# Antibody Fv variants against an RlpA-like protein

The target was the RlpA-like protein double-psi beta-barrel domain-containing protein of *Tieghemiomyces parasiticus*.

Target sequence, possibly a single domain: MTSILTPPIVAATKTVPAFRQEDHVMVGSCNIRCEPGSLWISLGSAEMQNPPNPNSNPKCGKLATVTFDGGPPLNLTITDTCDDCGHNGYAVAVSGAAAKALGPKFMALDRPDITYSINS

Starting Fv, numbered sequentially along each chain: VH: QVQLQESGPGLVAPSQSLSITCTVSGFSLTSYIVNWVRQPPGKGLEWLGMILSKGSTYYNSALKSRLSISKDNSKSQVFLKMNSLHTDDTARYYCARGNSVGSDYWGQGTTLTVSS VL: DIVLTQSPASLSASVGETVTITCRASGNIYGKVAWYQQKQGKSPQLLVYYRSKLADGVPSRFSGSGSGTQYSLKINSLQPDDFGSYYCQHFQRDPNTFGGGTKLEIK

Predicted complex (target, then binder):
Amino acid sequence: MTSILTPPIVAATKTVPAFRQEDHVMVGSCNIRCEPGSLWISLGSAEMQNPPNPNSNPKCGKLATVTFDGGPPLNLTITDTCDDCGHNGYAVAVSGAAAKALGPKFMALDRPDITYSINS
Amino acid sequence: QVQLQESGPGLVAPSQSLSITCTVSGFSLTSYIVNWVRQPPGKGLEWLGMILSKGSTYYNSALKSRLSISKDNSKSQVFLKMNSLHTDDTARYYCARGNSVGSDYWGQGTTLTVSS
Amino acid sequence: DIVLTQSPASLSASVGETVTITCRASGNIYGKVAWYQQKQGKSPQLLVYYRSKLADGVPSRFSGSGSGTQYSLKINSLQPDDFGSYYCQHFQRDPNTFGGGTKLEIK
């Protein structure tokens, strides 16, 4: 056996505009309570494809891996849907804490592009 | 068929406590949020709080010190308690099924009158 | 708290007219708005959720729109059954406040 290396399955990645949201206690479409300071992401409606009860979406509670400007990856919990945020339903929103963790360059821009993939 | 029905005491004296039961059918309390909303006579709707499918509670900040929401999933019942009642708490009280993006089914409401 | 201001507080219109009701939020609510209809003596009924999505069974003559802090409910070709009160509600954060309501009356 010359090699047993299986290349990692390349998770589908998307590069999309990201909005920053303020940190408040909130409950998103996933029925998950978000405390200030938590690391969450709100995915676009085209990505979420919510069932009639959006609390039952299988993506709820999973991690999305986010990168900005070639920087280190950040894992964000999928907690909400960013409906009608644009980019053909793929634009996202990140928590205030997530925006700060992405760094000062991210914070200086209005709606910076991020790259994300959804962990299995 | 989704239904919610509120049951409460009707008339209560000031400074006493309110207890209202919301009995639900046609859905599981483990899958949906239940909201509590009140409406004073001739006035608008006021959100009181909610209980999430997993049991966490969330309250109107102005009323938080007086409110308690709980549920019994096996009996399909949600409970609203409010302490230290005032005459301003006179209203119709509703429970409603929700999913964090809207409340799609409402009970008929139960009227609470707070009067000496 | 986010305050929702509805306008107008009341309006009169005839069957067949088109009306627009607005809901202004004191802070960005990111499209997390629902609209309810309440007929005299009845419970509220959901019309629109998440800004523009129609609840099941709601006629397409109802539509929601808006962004940021400004949201609207439009009712095309008013029917007799459309008269009553309308409320917006947001879901951006605690508390999930309602607007003050709009009473729609027959002219």

Every structure and effect on binding described here was computed by a prediction model, and none was measured.

## 1. Light-chain Y50H

Light-chain Y50, in CDR-L2, lay against target D83 and hydrogen-bonded to the backbone of target T81 and D83. With histidine there, the modelled interface deteriorated, and the starting Fv remained the running best. The variant could not be placed reliably on the target. Histidine may be too short to reach the backbone as tyrosine did.

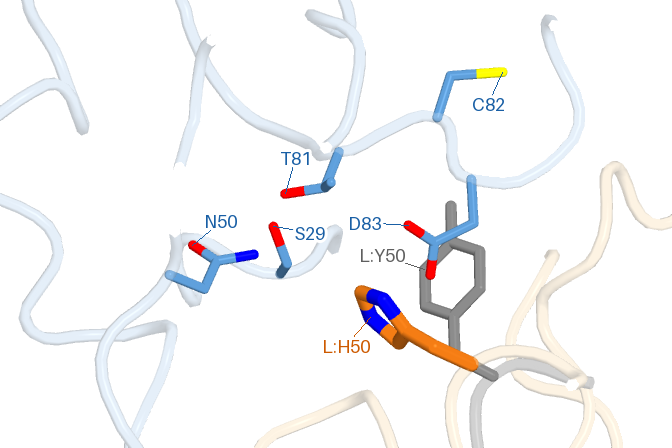
Light-chain Y50H, with the old side chain gray, the new one orange, and target residues including T81 and D83 blue. These views use one predicted model apiece and draw its polar contacts as dashes; only those that persist from model to model count as bonds in the text.

## 2. Heavy-chain S100G + light-chain F91T + Q92N + R93Y

Heavy-chain S100, in CDR-H3, hydrogen-bonded to the backbone of target G28. In CDR-L3, light-chain F91 grazed target V27, while light-chain Q92 and R93 hydrogen-bonded to target Q21 and H24, respectively. The calculation disfavored the combination, and it was dropped. No dependable binding geometry emerged. Disturbing the polar contacts of CDR-L3 is a plausible cause, but no swap was isolated.

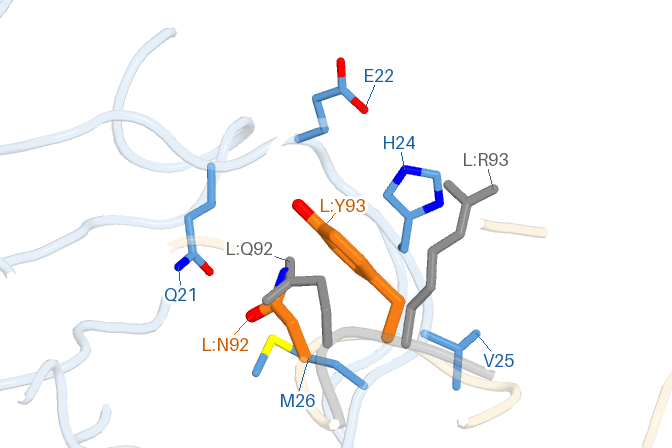
Light-chain Q92N + R93Y beside target Q21, E22 and H24.

## 3. Heavy-chain Y58A

The ring of heavy-chain Y58, in CDR-H2, rested on target V25 and R33. Cutting it back to alanine improved the modelled interface and gave a new running best. Alanine only brushed target R33, which now formed a salt bridge with light-chain D94. Target H24 lost its hydrogen bond to light-chain R93 and gained one to the backbone of light-chain Q92. Removing the ring probably gave target R33 room to reach other partners.

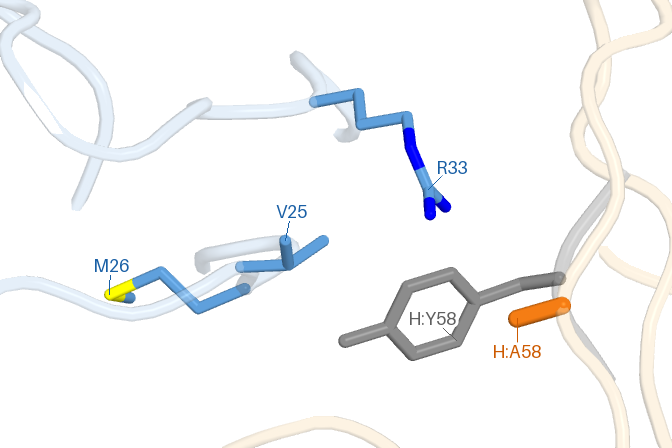
Heavy-chain Y58A with target V25, M26 and R33.

## 4. Heavy-chain Y32W + N99Y + light-chain S52D + F91R

Heavy-chain Y32, in CDR-H1, leaned on target N53, and heavy-chain N99, in CDR-H3, met target P54 while its backbone hydrogen-bonded to target N55. Light-chain S52 and F91 lightly touched target D83 and V27, respectively. The modelled interface deteriorated sharply, so none of the swaps was kept. The predicted complex was too uncertain to interpret. Larger rings, an acid near target D83 or a charge near the nonpolar target V27 could each have contributed.

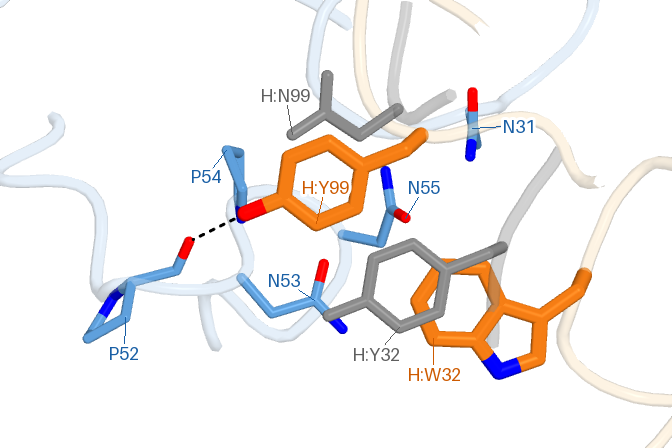
Heavy-chain Y32W + N99Y near target N53, P54 and N55.

## 5. Light-chain D94S

Besides its salt bridge to target R33, light-chain D94 in CDR-L3 made a backbone-to-backbone hydrogen bond with target V25. Serine was disfavored by the calculation, and the running best stood. The backbone bond survived, but the salt bridge was gone, and the small polar side chain apparently offered nothing in its place.

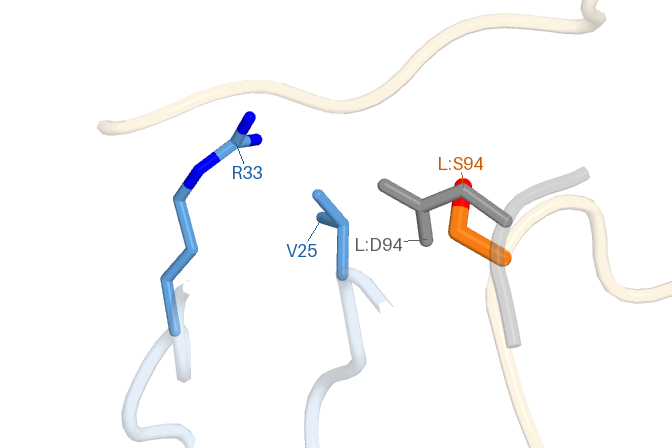
Light-chain D94S with target V25 and R33.

## 6. Light-chain D94V

The same aspartate, with its links to target V25 and R33, was next swapped for valine. The modelled interface improved, and this variant became the running best. Valine kept the backbone bond and nestled against target V25, while heavy-chain L52 gained contact with target I32 and R33. Since serine and valine both gave up the salt bridge, the difference probably lay in valine's nonpolar contact and the closer fit nearby.

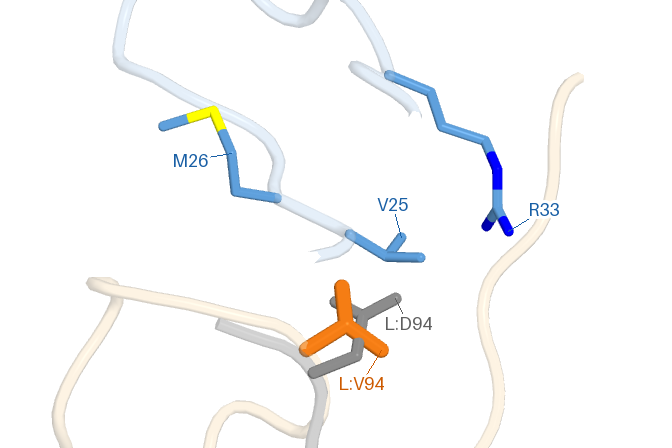
Light-chain D94V with target V25, M26 and R33.

## 7. Heavy-chain Y32I

This swap replaced the CDR-H1 ring that lay on target N53 with a branched aliphatic side chain. The calculation disfavored it, and tyrosine stayed. Isoleucine lost the contact with target N53 and only skimmed target N31, suggesting that tyrosine's reach and flat face suited the asparagine better.

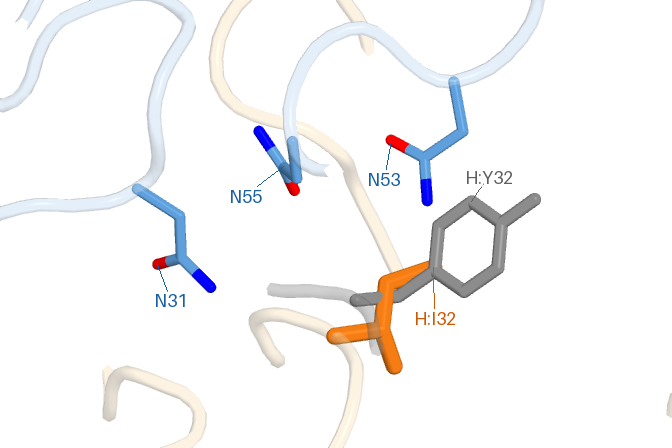
Heavy-chain Y32I near target N31, N53 and N55.

## 8. Heavy-chain L52R

Heavy-chain L52, in CDR-H2, sat among target V27, N31, I32 and R33. Arginine was strongly disfavored by the calculation and was not kept. The model found no trustworthy arrangement of the complex. A long, positive side chain would probably fit poorly in a partly nonpolar site bordered by target R33.

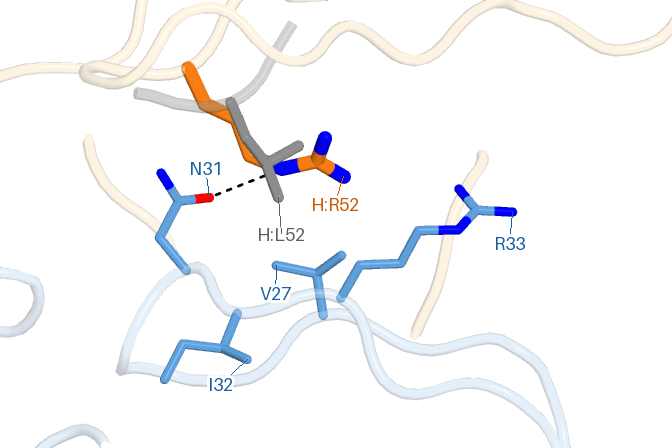
Heavy-chain L52R among target V27, N31, I32 and R33.

## 9. Heavy-chain I33L + S56E + light-chain G31R + F91I

Heavy-chain I33 (CDR-H1) contacted target N31, and heavy-chain S56 (CDR-H2) contacted target R33. Light-chain G31 (CDR-L1) and F91 just reached target D84 and V27, respectively. Together the swaps improved the modelled interface, and all entered the running best.

Light-chain R31 hydrogen-bonded to the backbone of target D83, and heavy-chain E56 stayed against target R33. Heavy-chain L33 and light-chain I91 made only faint contact. Elsewhere, heavy-chain S100 gained contact with target S29 and a hydrogen bond to target N55, while heavy-chain L52 left target I32. Placing the new charges near opposite ones may have helped, though no single swap can be credited.

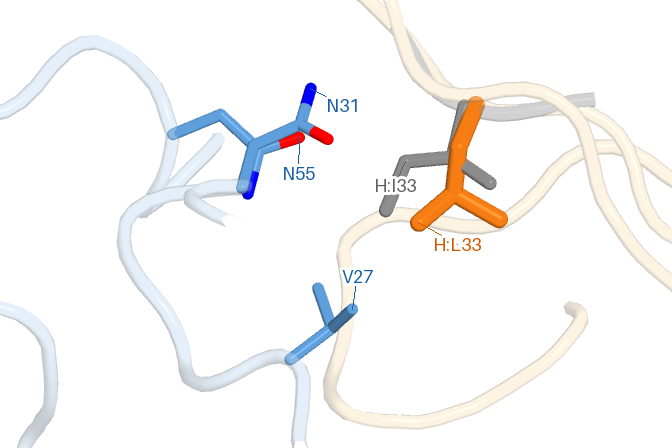
Heavy-chain I33L with target V27, N31 and N55.

## 10. Heavy-chain V101Y + light-chain Y30L + R31K

Heavy-chain V101, in CDR-H3, grazed target P54. In CDR-L1, light-chain Y30 rested on target Q21, and light-chain R31 bonded to the backbone of target D83. The modelled interface deteriorated, leaving the running best unchanged.

Heavy-chain Y101 lay against target S29 and P54, light-chain L30 still met target Q21, and light-chain K31 formed a salt bridge with target D84 and a hydrogen bond to its backbone. Light-chain Y50 gained a bond to the backbone of target D83, but light-chain Q92 lost its bond to target Q21. Given the gains, the contacts do not readily explain the result.

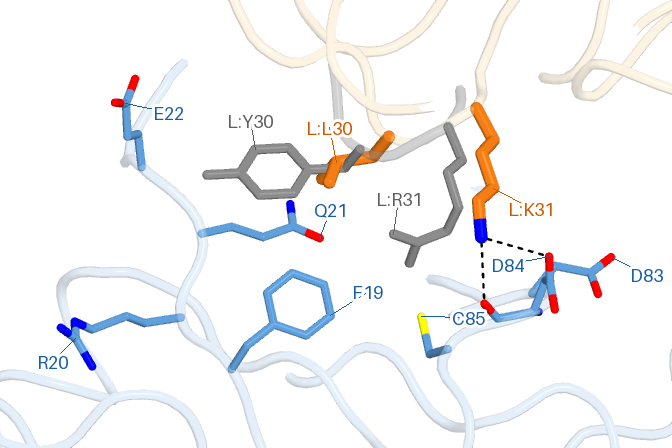
Light-chain Y30L + R31K near target Q21, D83 and D84.

## 11. Heavy-chain G98A + S100G + G102S

Within CDR-H3, heavy-chain G98 brushed target N55, and heavy-chain G102 had no consistent partner on the target. Heavy-chain S100 touched target S29 and hydrogen-bonded to target N55 and the backbone of target G28. The calculation favored this variant, which became the running best.

Heavy-chain G100 only skimmed target V27, G28 and S29, and the other swaps added no contacts. However, heavy-chain V101 settled against target S29, the backbone of heavy-chain S53 bonded to target N31, and heavy-chain L52 exchanged target N31 for I32. The altered loop may have let its neighbors sit better.

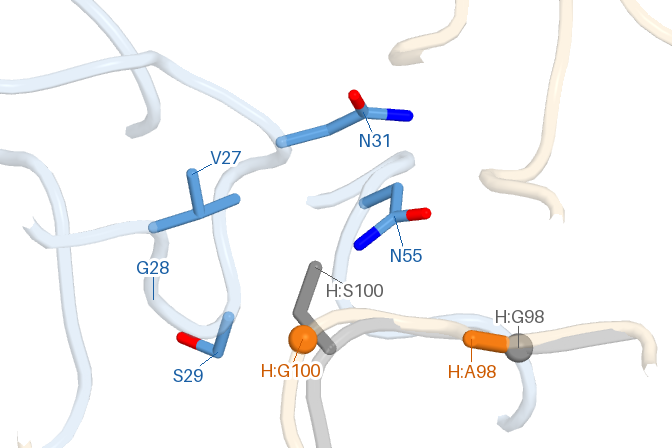
Heavy-chain G98A + S100G beside target G28, S29 and N55.

## 12. Heavy-chain G100S

This swap restored serine in place of the glycine that skimmed target V27, G28 and S29. The modelled interface deteriorated, so glycine was retained. Serine recovered its contacts with target G28, S29 and N55, while target N31 gained contact with heavy-chain L52 and lost it with heavy-chain L33. Glycine itself was therefore preferred in this background despite forgoing hydrogen bonds, perhaps for its small size or backbone freedom.

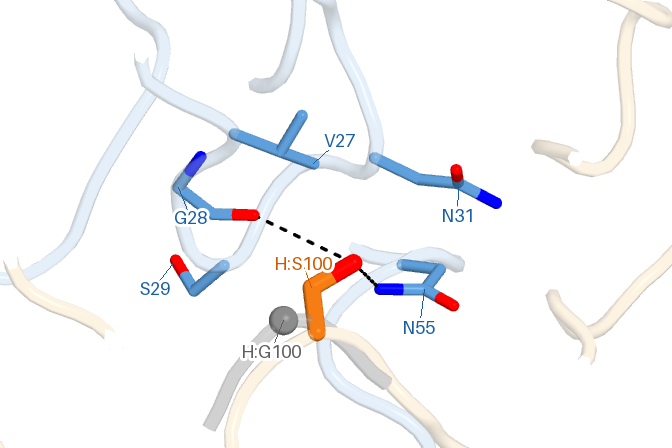
Heavy-chain G100S beside target G28, S29, N31 and N55.

## 13. Heavy-chain L33I + M50R + G100R + light-chain R51G

Heavy-chain L33 touched target N31, heavy-chain M50 (CDR-H2) lay on target V27, and heavy-chain G100 sat lightly along target V27 to S29. Light-chain R51 (CDR-L2) formed a salt bridge with target D84. The variant was heavily disfavored by the calculation and discarded. Its position on the target was unresolved. Crowding arginines around target V27 and removing the salt bridge are both plausible causes, but they were not separated.

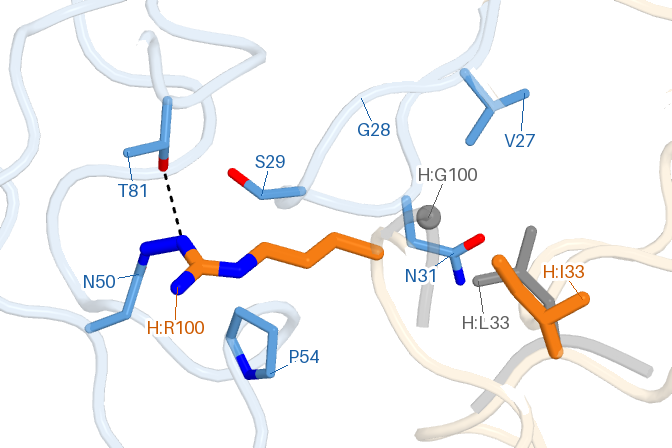
Heavy-chain L33I + G100R near target V27, G28, S29 and N31.

## 14. Heavy-chain Y32V + E56R + light-chain R31Y

Heavy-chain Y32 and E56 rested on target N53 and R33, respectively. Light-chain R31 touched target C85 and hydrogen-bonded to the backbone of target D83 and D84. A large deterioration of the modelled interface followed, and the running best held.

Heavy-chain V32 made only glancing contacts. Heavy-chain R56 gained a salt bridge to target E35 but brought its positive charge close to target R33. Light-chain Y31 still met target C85 but lacked the backbone bonds. Repulsion and lost contacts together probably outweighed the new bridge.

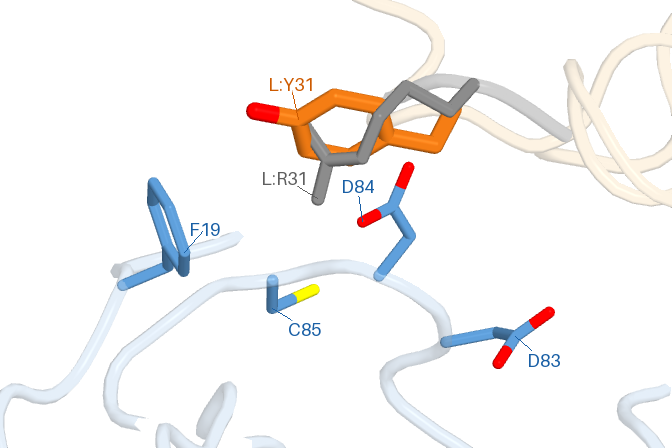
Light-chain R31Y with target F19, D83, D84 and C85.

## The final design and what the predictions favor

Variant 11 was the best overall, with a modelled interface greatly improved over the start. It carried heavy-chain I33L + S56E + Y58A + G98A + S100G + G102S and light-chain G31R + F91I + D94V.

Final Fv: VH: QVQLQESGPGLVAPSQSLSITCTVSGFSLTSYLVNWVRQPPGKGLEWLGMILSKGETAYNSALKSRLSISKDNSKSQVFLKMNSLHTDDTARYYCARANGVSSDYWGQGTTLTVSS VL: DIVLTQSPASLSASVGETVTITCRASGNIYRKVAWYQQKQGKSPQLLVYYRSKLADGVPSRFSGSGSGTQYSLKINSLQPDDFGSYYCQHIQRVPNTFGGGTKLEIK

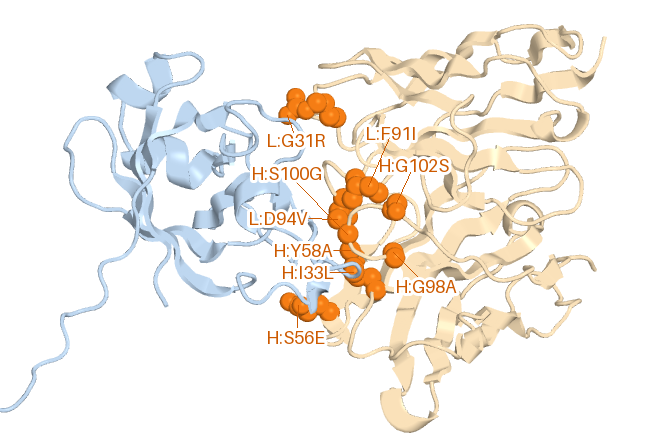
The final complex, with the target pale blue, the Fv pale orange, and side chains that differ from the start as orange spheres.

The predictions favor a basic light-chain surface facing the target's acidic patch. Light-chain K32, K53 and R51 paired with target D80, D83 and D84, respectively, supported by arginine at light-chain 31 and tyrosine at light-chain 50. Polar light-chain Q92 and R93 engaged target Q21, E22 and H24. Of these positions, only light-chain 50 was tested alone.

Around target V25, V27 and I32, they favor medium-sized nonpolar side chains, as in light-chain V94 and heavy-chain M50 and L52. They also favor alanine over tyrosine at heavy-chain 58, and glycine at heavy-chain 100 in the final loop. Heavy-chain Y32 and N99 held the target's N53 to N55 stretch, with tyrosine preferred at position 32.

The calculations argue against arginine near target V27 or R33, shorter side chains at heavy-chain 32 or light-chain 50, and giving up the salt bridge at light-chain 94 without a nonpolar contact to replace it.